# Nanobody substitutions at the interface with a Sphingopyxis DUF6894 protein

The target was a DUF6894 domain-containing protein from Sphingopyxis.

Target sequence: MPRFFFHLFDGAEEIDAQGSELDDDASALREAIRFGGGLLRDDPDMLVRDQGLRINVTDESGELNCALIVQIVDAKWRPPPGG

Starting nanobody, numbered sequentially: EVQLLESGGGLVQPGGSLRLSCAASGFPFRFHRMSWVRQAPGKGPEWVSGITGGKGKTYYARSVKGRFTISRDNSKNTLYLQMNSLRAEDTAVYYCARLADDADFGEDNLDFDYRGQGTLVTVSS

Backbone model:
């Protein structure tokens, strides 16, 4: 089974040194989504407090397979008129 | 395979302190909600404390709030329970538990999908 590493960036960097054996890239993507969703359900304020949530999924070589990125976009912010 | 191994239990005098550890393996620990549950002799299990994934928000039963501190070190896949101001009624086998995906923390919720073998804490003069 391939081994995938789930690195968490929630205002701080938490590197996964152990990894998890999963069937394939699709399984790793599903797990990243499940993990991100669970964190947000349990602590929805983390997106504001920590300026977003990122889960990077890497393989044993350290190569990035996919990333889950969740951010709050303030729709009321407008760029200044300019140049 | 999911494994949870508690350690750090022992005999301690009232008013003393003890730190429990739980080594986790076989799952991506940093993303999972964890709890400590205890069972005193002749009694049913009692939820003690819980922590969410990531940096972790912490929750405590009323009986231990202000005396116990749950924490996690995700780089070491380890859950901790620092127990201060121990009392005779804290005597129990303490279990590290991983909560089921749809469980909530609380004194009435013991819905976990894995637990360890436990570590005995005895508070006695």
């Amino acid at each position: 089974m391939p081994r995938f590493f789930f690195h968490l960036f929630d205002g701080a960097e938490e590197i996964d040194a152990q990894g998890s054996e999963l069937d394939d890239d699709a399984s790793a993507l599903r797990e990243a989504i499940r993990f991100g969703g669970g964190l947000l359900r349990d602590d929805p304020d983390m997106l504001v407090r920590d300026q977003g949530l990122r889960i990077n999924v890497t393989d044993e070589s350290g190569e990035l397979n996919c990333a889950l990125i969740v951010q709050i976009v303030d729709a009321k912010w407008r760029p200044p008129p300019g140049g | 395979e999911v494994q949870l191994l508690e350690s750090g239990g022992g005999l301690v005098q009232p008013g003393g302190s003890l730190r429990l550890s739980c080594a986790a393996s076989g799952f991506p620990f940093r993303f999972h909600r964890m709890s400590w549950v205890r069972q005193a002799p002749g009694k049913g299990p009692e939820w003690v404390s819980g922590i969410t994934g990531g940096k972790g928000k912490t929750y405590y039963a009323r009986s231990v709030k202000g005396r116990f501190t749950i924490s996690r070190d995700n780089s070491k896949n380890t859950l901790y329970l620092q127990m201060n101001s121990l009392r005779a009624e804290d005597t129990a086998v303490y279990y590290c538990a991983r909560l089921a995906d749809d469980a909530d923390f609380g004194e009435d919720n013991l819905d976990f999908d894995y637990r360890g073998q436990g570590t005995l804490v005895t508070v006695s003069s």

All structures and effects on binding were computed rather than measured.

## CDR2 near target D10 and L39

The first variant combined K55->Y and Y59->K and was predicted to bind worse than the starting nanobody, which remained the reference. Binder K55 had hydrogen-bonded to the backbone of target D10 and formed a salt bridge with target D50, while binder Y59 had only grazed target D42. Neither replacement kept a steady contact. Removing a positive charge from this acidic patch was the likelier cause.

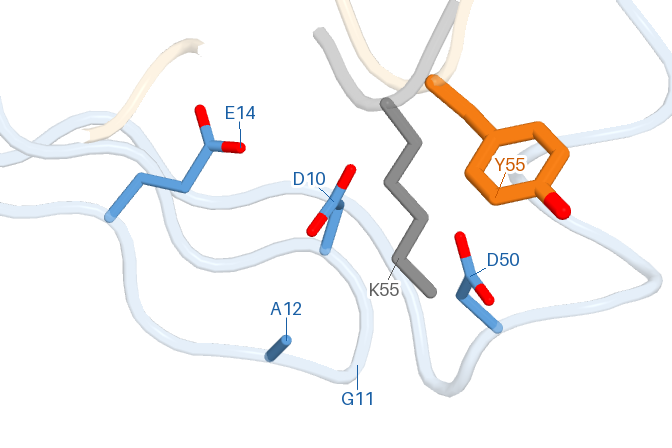
K55->Y near target D10, E14 and D50, with the old side chain in gray, the new one in orange and target residues in blue. Throughout, dashed lines are the polar contacts of just the one model drawn; some don't hold up in repeat predictions, and the text doesn't count them.

G53->A with K55->R came out far behind in the prediction. Binder R55 formed a salt bridge with target D10 but lost the lysine's backbone hydrogen bond and its pairing with target D50. Binder A53 made only marginal contact. In CDR1, P28 lost its contact with target F35, and R30 gained contact with target E14 but lost its bonds to target I15 and D16. Preserving the charge was evidently not enough to preserve the fit.

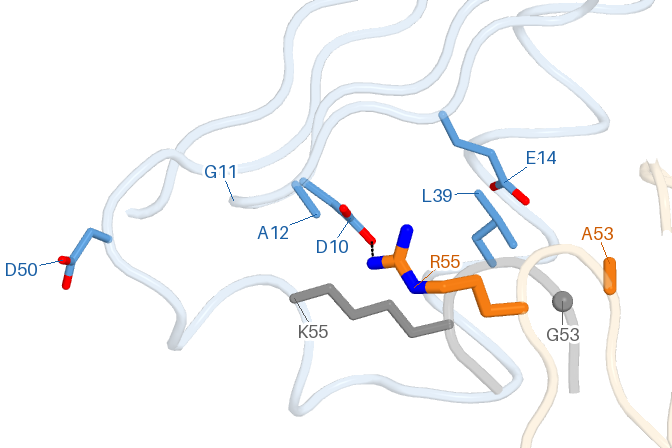
K55->R and G53->A with target D10, E14, L39 and D50.

## CDR1 around target F6, L8 and F35

The predicted effect of R30->L with G53->A was positive, and both substitutions entered the reference. Binder R30 had lain against target L8 and D16, with a salt bridge to D16 and a hydrogen bond to the backbone of target I15. Leucine gave up those polar bonds and rested against target L8, E14 and D16. Binder position 53 still only brushed target L39. A compact nonpolar side chain may have suited the surface beside target L8 better than a flexible, charged one, although the leucine was not tested alone.

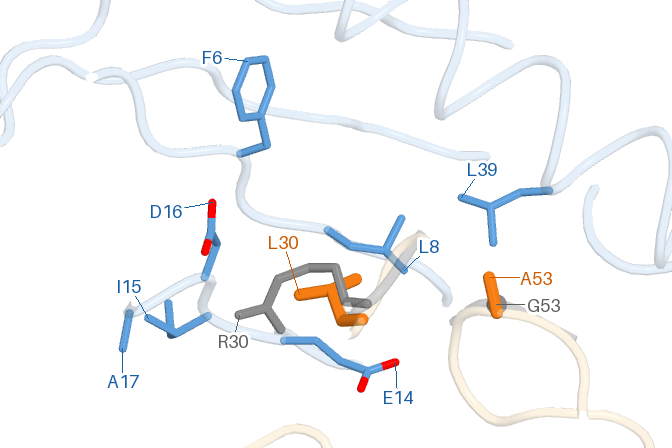
R30->L and G53->A with target L8, E14, I15, D16 and L39.

A variant carrying F27->H and F31->L was predicted to bind far worse. Binder F31 had occupied a hydrophobic pocket formed by target F6, L8, F35, L39 and I55, of which leucine reached only F6 and F35. Binder position 27 remained at the margin, near target Q18. The loss probably reflected an underfilled pocket, since leucine is nonpolar but lacks the reach and broad face of a phenyl ring.

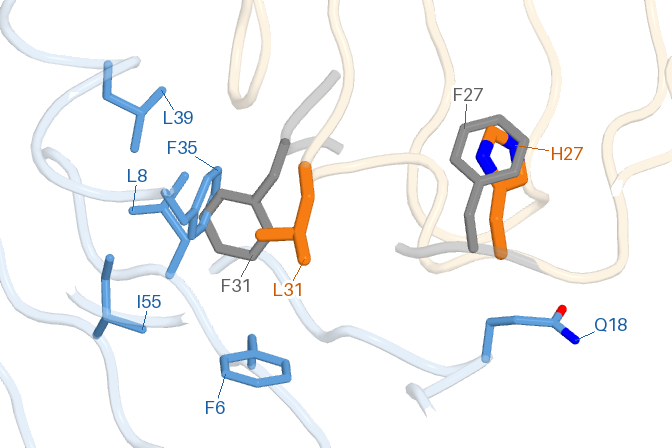
F31->L and F27->H with target F6, L8, Q18, F35, L39 and I55.

Pairing L30->D with F31->Y had a large negative predicted effect. The nanobody could not be placed reliably on the target, so the new contacts were unknown. In the reference arrangement, an aspartate at binder position 30 would have sat beside target L8 and the acidic E14 and D16. Charge repulsion and lost nonpolar contact were therefore plausible, but this variant did not separate them from any effect of the tyrosine.

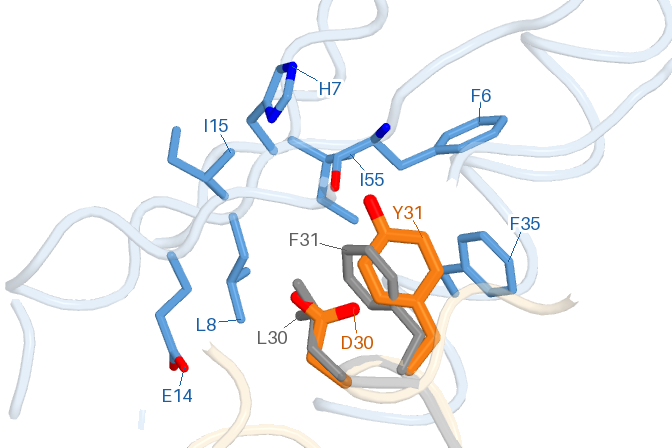
F31->Y and L30->D laid onto the reference pose, with target F6, L8, E14, F35 and I55.

## The edges at target R34 and Q18

D101->E, in CDR3, left predicted binding about the same and was not kept. Both aspartate and glutamate formed a salt bridge with target R34, while binder H32 lost its contact with target F35 in the variant. The flexible arginine could apparently pair with an acid of either length.

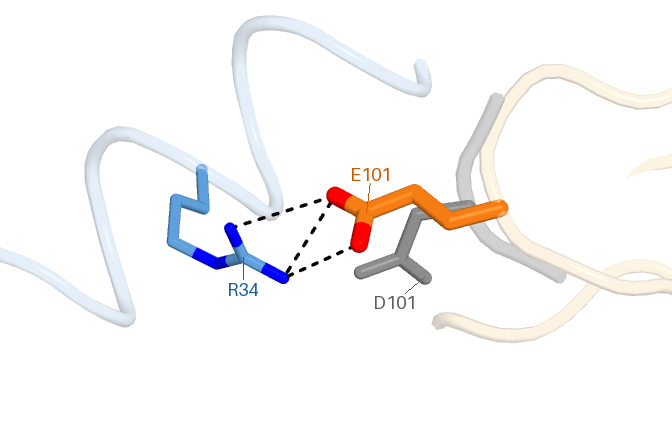
D101->E beside target R34.

G26->H together with F27->Y came out level in the prediction, leaving the reference unchanged. Binder position 26 went from slight contact with target Q18 to a hydrogen bond, made through its own backbone. Binder Y27 stayed as peripheral as the phenylalanine, and binder H32 again lost contact with target F35. Neither new side chain appeared to find a useful partner.

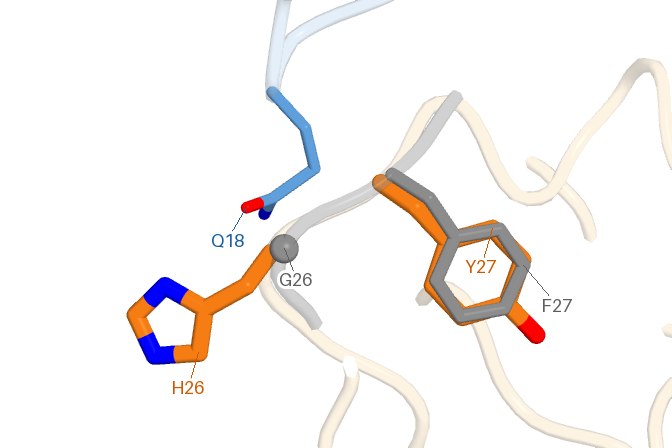
G26->H and F27->Y beside target Q18.

## CDR1 and CDR2 along target F35, L39 and D42

With A53->N alone, the nanobody was predicted to bind far worse. Asparagine pressed more closely against target L39 than alanine had, but other contacts suffered. Binder L30 lost its packing with target D16, binder R33 its packing with target D42, and binder K55 its hydrogen bond to the backbone of target D10. There seemed to be too little room for a larger, polar residue without disturbing the surrounding interface.

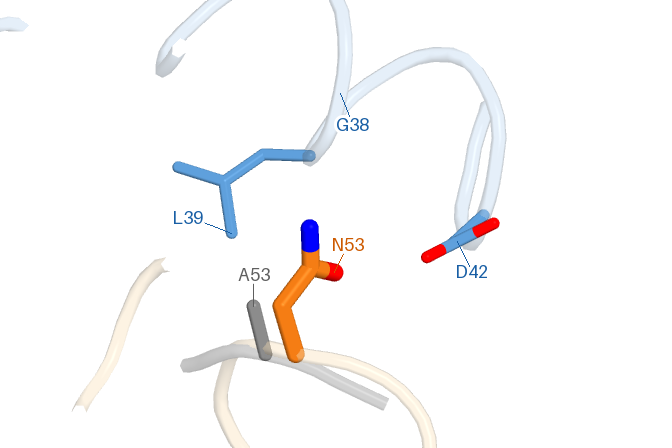
A53->N with target G38, L39 and D42.

The predicted effect of F31->Y with D102->E was neutral, and neither was carried forward. Tyrosine retained the phenylalanine's pocket contacts and added a hydrogen bond to the backbone of target F6, while binder H32 lost contact with target F35. Binder position 102 had no steady partner in either form. The new bond may only have repaid the cost of burying a hydroxyl. This tolerance of tyrosine also pointed to L30->D as the main liability in the earlier pairing.

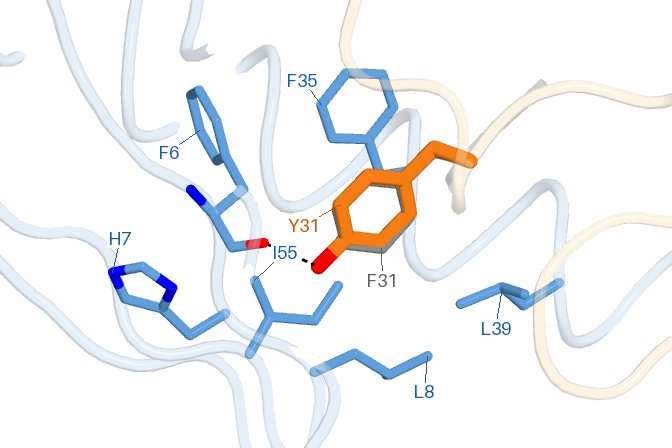
F31->Y among target F6, L8, F35, L39 and I55.

P28->H combined with L30->N came out behind in the prediction. Binder P28 had leaned on target F35, whereas histidine lay against target F6, Q18 and G19 and hydrogen-bonded to target D16 and S20. The neighbouring binder backbone also gained hydrogen bonds to target Q18. However, binder N30 made only faint contacts, and binder F31 lost target L8, L39 and I55. The added polar bonds apparently did not compensate for a poorly seated hydrophobic core.

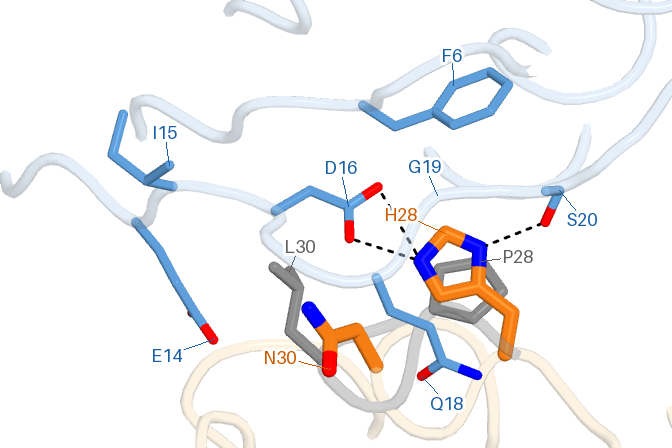
P28->H and L30->N with target F6, E14, D16, Q18, G19 and S20.

R33->G had a negative predicted effect. Binder R33 had rested against target D42 and formed a salt bridge with it, despite lying close to the like-charged target R41. Glycine made no steady contact, and binder H32 and K57 lost target F35 and D43, respectively. New contacts elsewhere, including binder F105 against target D42, did not make up the difference. The arginine's pairing seemed to be worth more than any repulsion it brought.

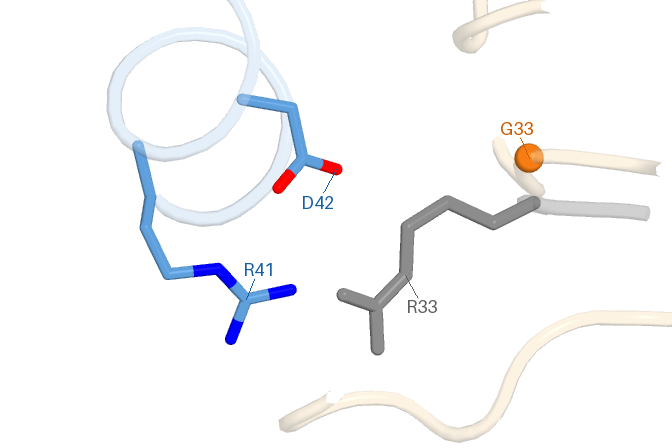
R33->G beside target R41 and D42.

The P28->G variant was predicted to bind far worse. Glycine lost the proline's contact with target F35 and only skimmed target S20. Binder H32 also lost target F35, although binder N77 gained a hydrogen bond to target Q18. Proline supplies a nonpolar ring and restricts the backbone, so glycine may have both removed useful surface and loosened CDR1.

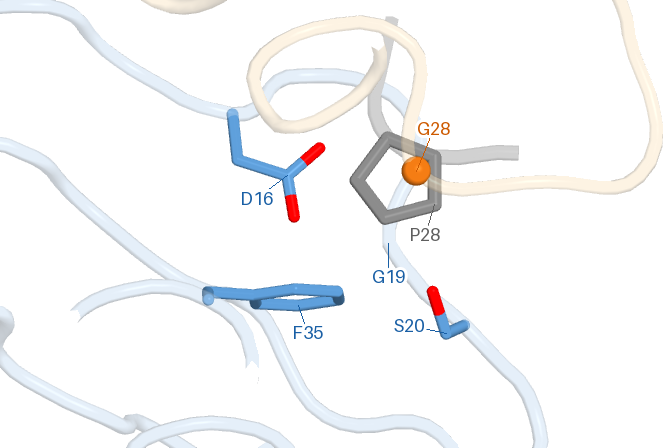
P28->G with target D16, G19, S20 and F35.

## The acidic stretch at target D10, E14 and D16

G54->S came out ahead in the prediction and joined R30->L and G53->A in the reference. Glycine had made only glancing contact with target L8, E14 and L39, whereas serine hydrogen-bonded to target D10 and E14. Binder K55 also gained a salt bridge with target D10, and binder P28 gained contact with target D16. As the only substitution, serine accounted for the gain, probably because its small hydroxyl side chain could engage the acids without crowding the loop.

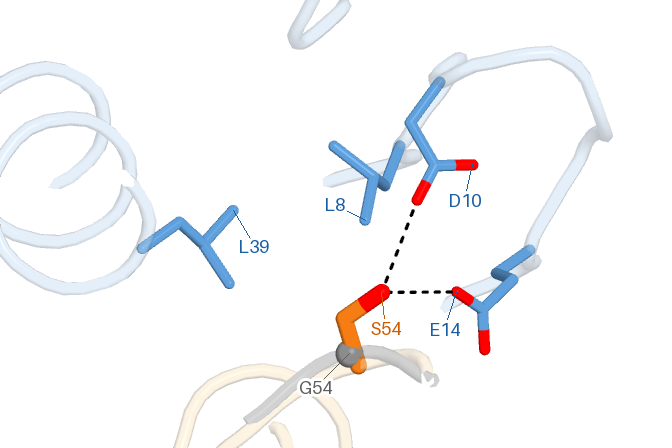
G54->S with target L8, D10, E14 and L39.

For P28->D with F31->E, the predicted effect was strongly negative. No dependable model of the complex emerged. In the reference, binder P28 lay against target D16, G19, S20 and F35, and binder F31 filled the hydrophobic pocket. The substitutions would have put one acid beside target D16 and buried another among nonpolar residues, and either could have disrupted the interface.

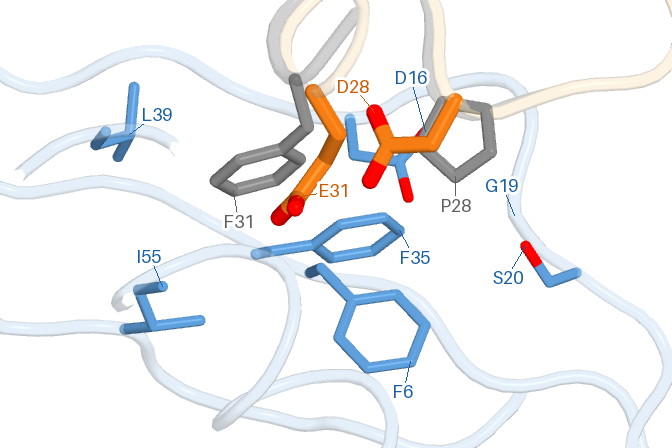
F31->E and P28->D laid onto the reference pose, with target F6, D16, F35, L39 and I55.

## CDR3 at target E31 and R34

A53->G with D101->K was predicted to bind better, and this variant became the reference, restoring the original glycine at position 53. In the preceding reference, binder D101 had been only loosely in touch with target R34 and R41. Lysine formed a salt bridge with target E31, although it lay near the positive target R34. Binder position 53 stayed in marginal contact with target L39, while binder S54 now settled against that leucine. The gain could have come from the new charge pair, a closer CDR2 fit, or both.

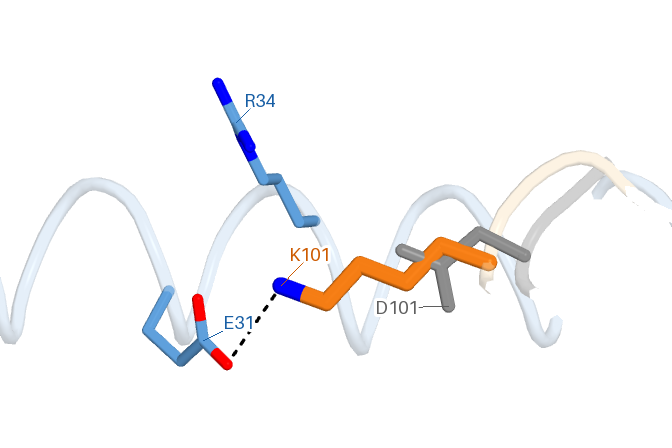
D101->K beside target E31 and R34.

L99->H with K101->D made little difference to predicted binding, so the reference kept L99 and K101. Binder position 99 had no steady target contact before or after. At binder position 101, aspartate exchanged the salt bridge to target E31 for one to target R34. Either charge could thus find a partner on this helix, which cautioned against crediting the previous gain to lysine alone.

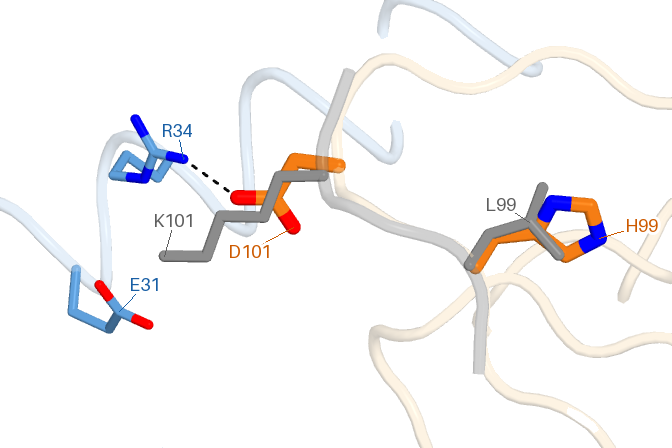
K101->D and L99->H with target E31 and R34.

## CDR1 along target D16 to S20

G26->W with P28->E fell far behind in the prediction. Tryptophan kept the backbone hydrogen bond that glycine had made to target Q18. Glutamate retained contact with target F35 and hydrogen-bonded to target S20, but it lost the proline's close fit along target D16, G19 and S20 and brought a negative charge near D16. Binder D104 also lost its salt bridge with target R41. Repulsion and the loss of proline were likely causes, though a cost from the bulky tryptophan could not be excluded.

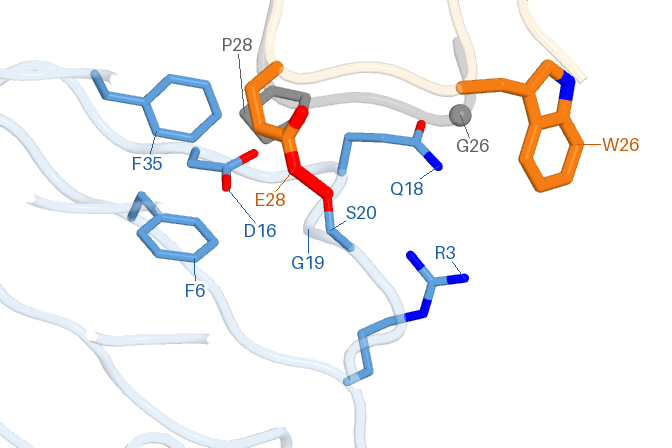
P28->E and G26->W with target D16, Q18, G19, S20 and F35.

## The whole interface

The best design overall carried R30->L, G54->S and D101->K. It was predicted to bind far better than the starting nanobody, and its interface was modelled with confidence.

Final sequence: EVQLLESGGGLVQPGGSLRLSCAASGFPFLFHRMSWVRQAPGKGPEWVSGITGSKGKTYYARSVKGRFTISRDNSKNTLYLQMNSLRAEDTAVYYCARLAKDADFGEDNLDFDYRGQGTLVTVSS

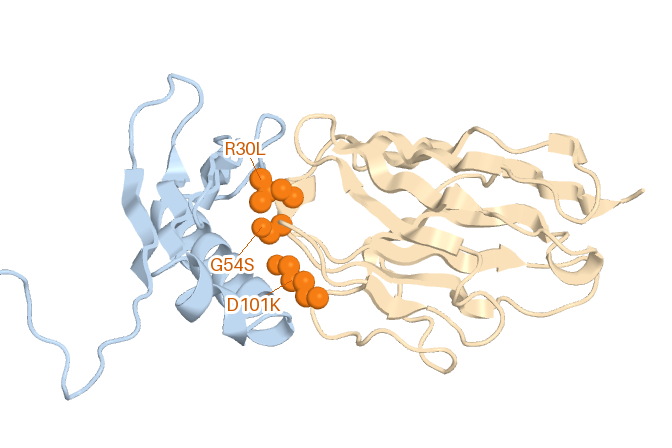
The final complex, with the target in pale blue, the binder in pale orange and the side chains that differ from the start as orange spheres.

The predictions favored a nonpolar core in CDR1. Binder position 31 called for an aromatic ring, phenylalanine or tyrosine, filling the pocket of target F6, L8, F35, L39 and I55. Leucine at binder position 30 and proline at 28 supported it, and every variant that replaced either fell behind, although only P28->G was tested alone.

Around that core, the predictions favored complementing the target's acids: binder R33 against target D42, binder S54 against target D10 and E14, and binder K55 beside target D10. Binder position 53 was best kept as small as glycine or alanine. Binder position 101 accepted either charge, pairing with target E31 or R34.

The features to avoid were acids at binder positions 28, 30 and 31, an underfilled pocket, a larger residue at 53, and the loss of R33 or K55. Extra hydrogen bonds at the rim brought no net predicted benefit when the aromatic anchor lost its fit.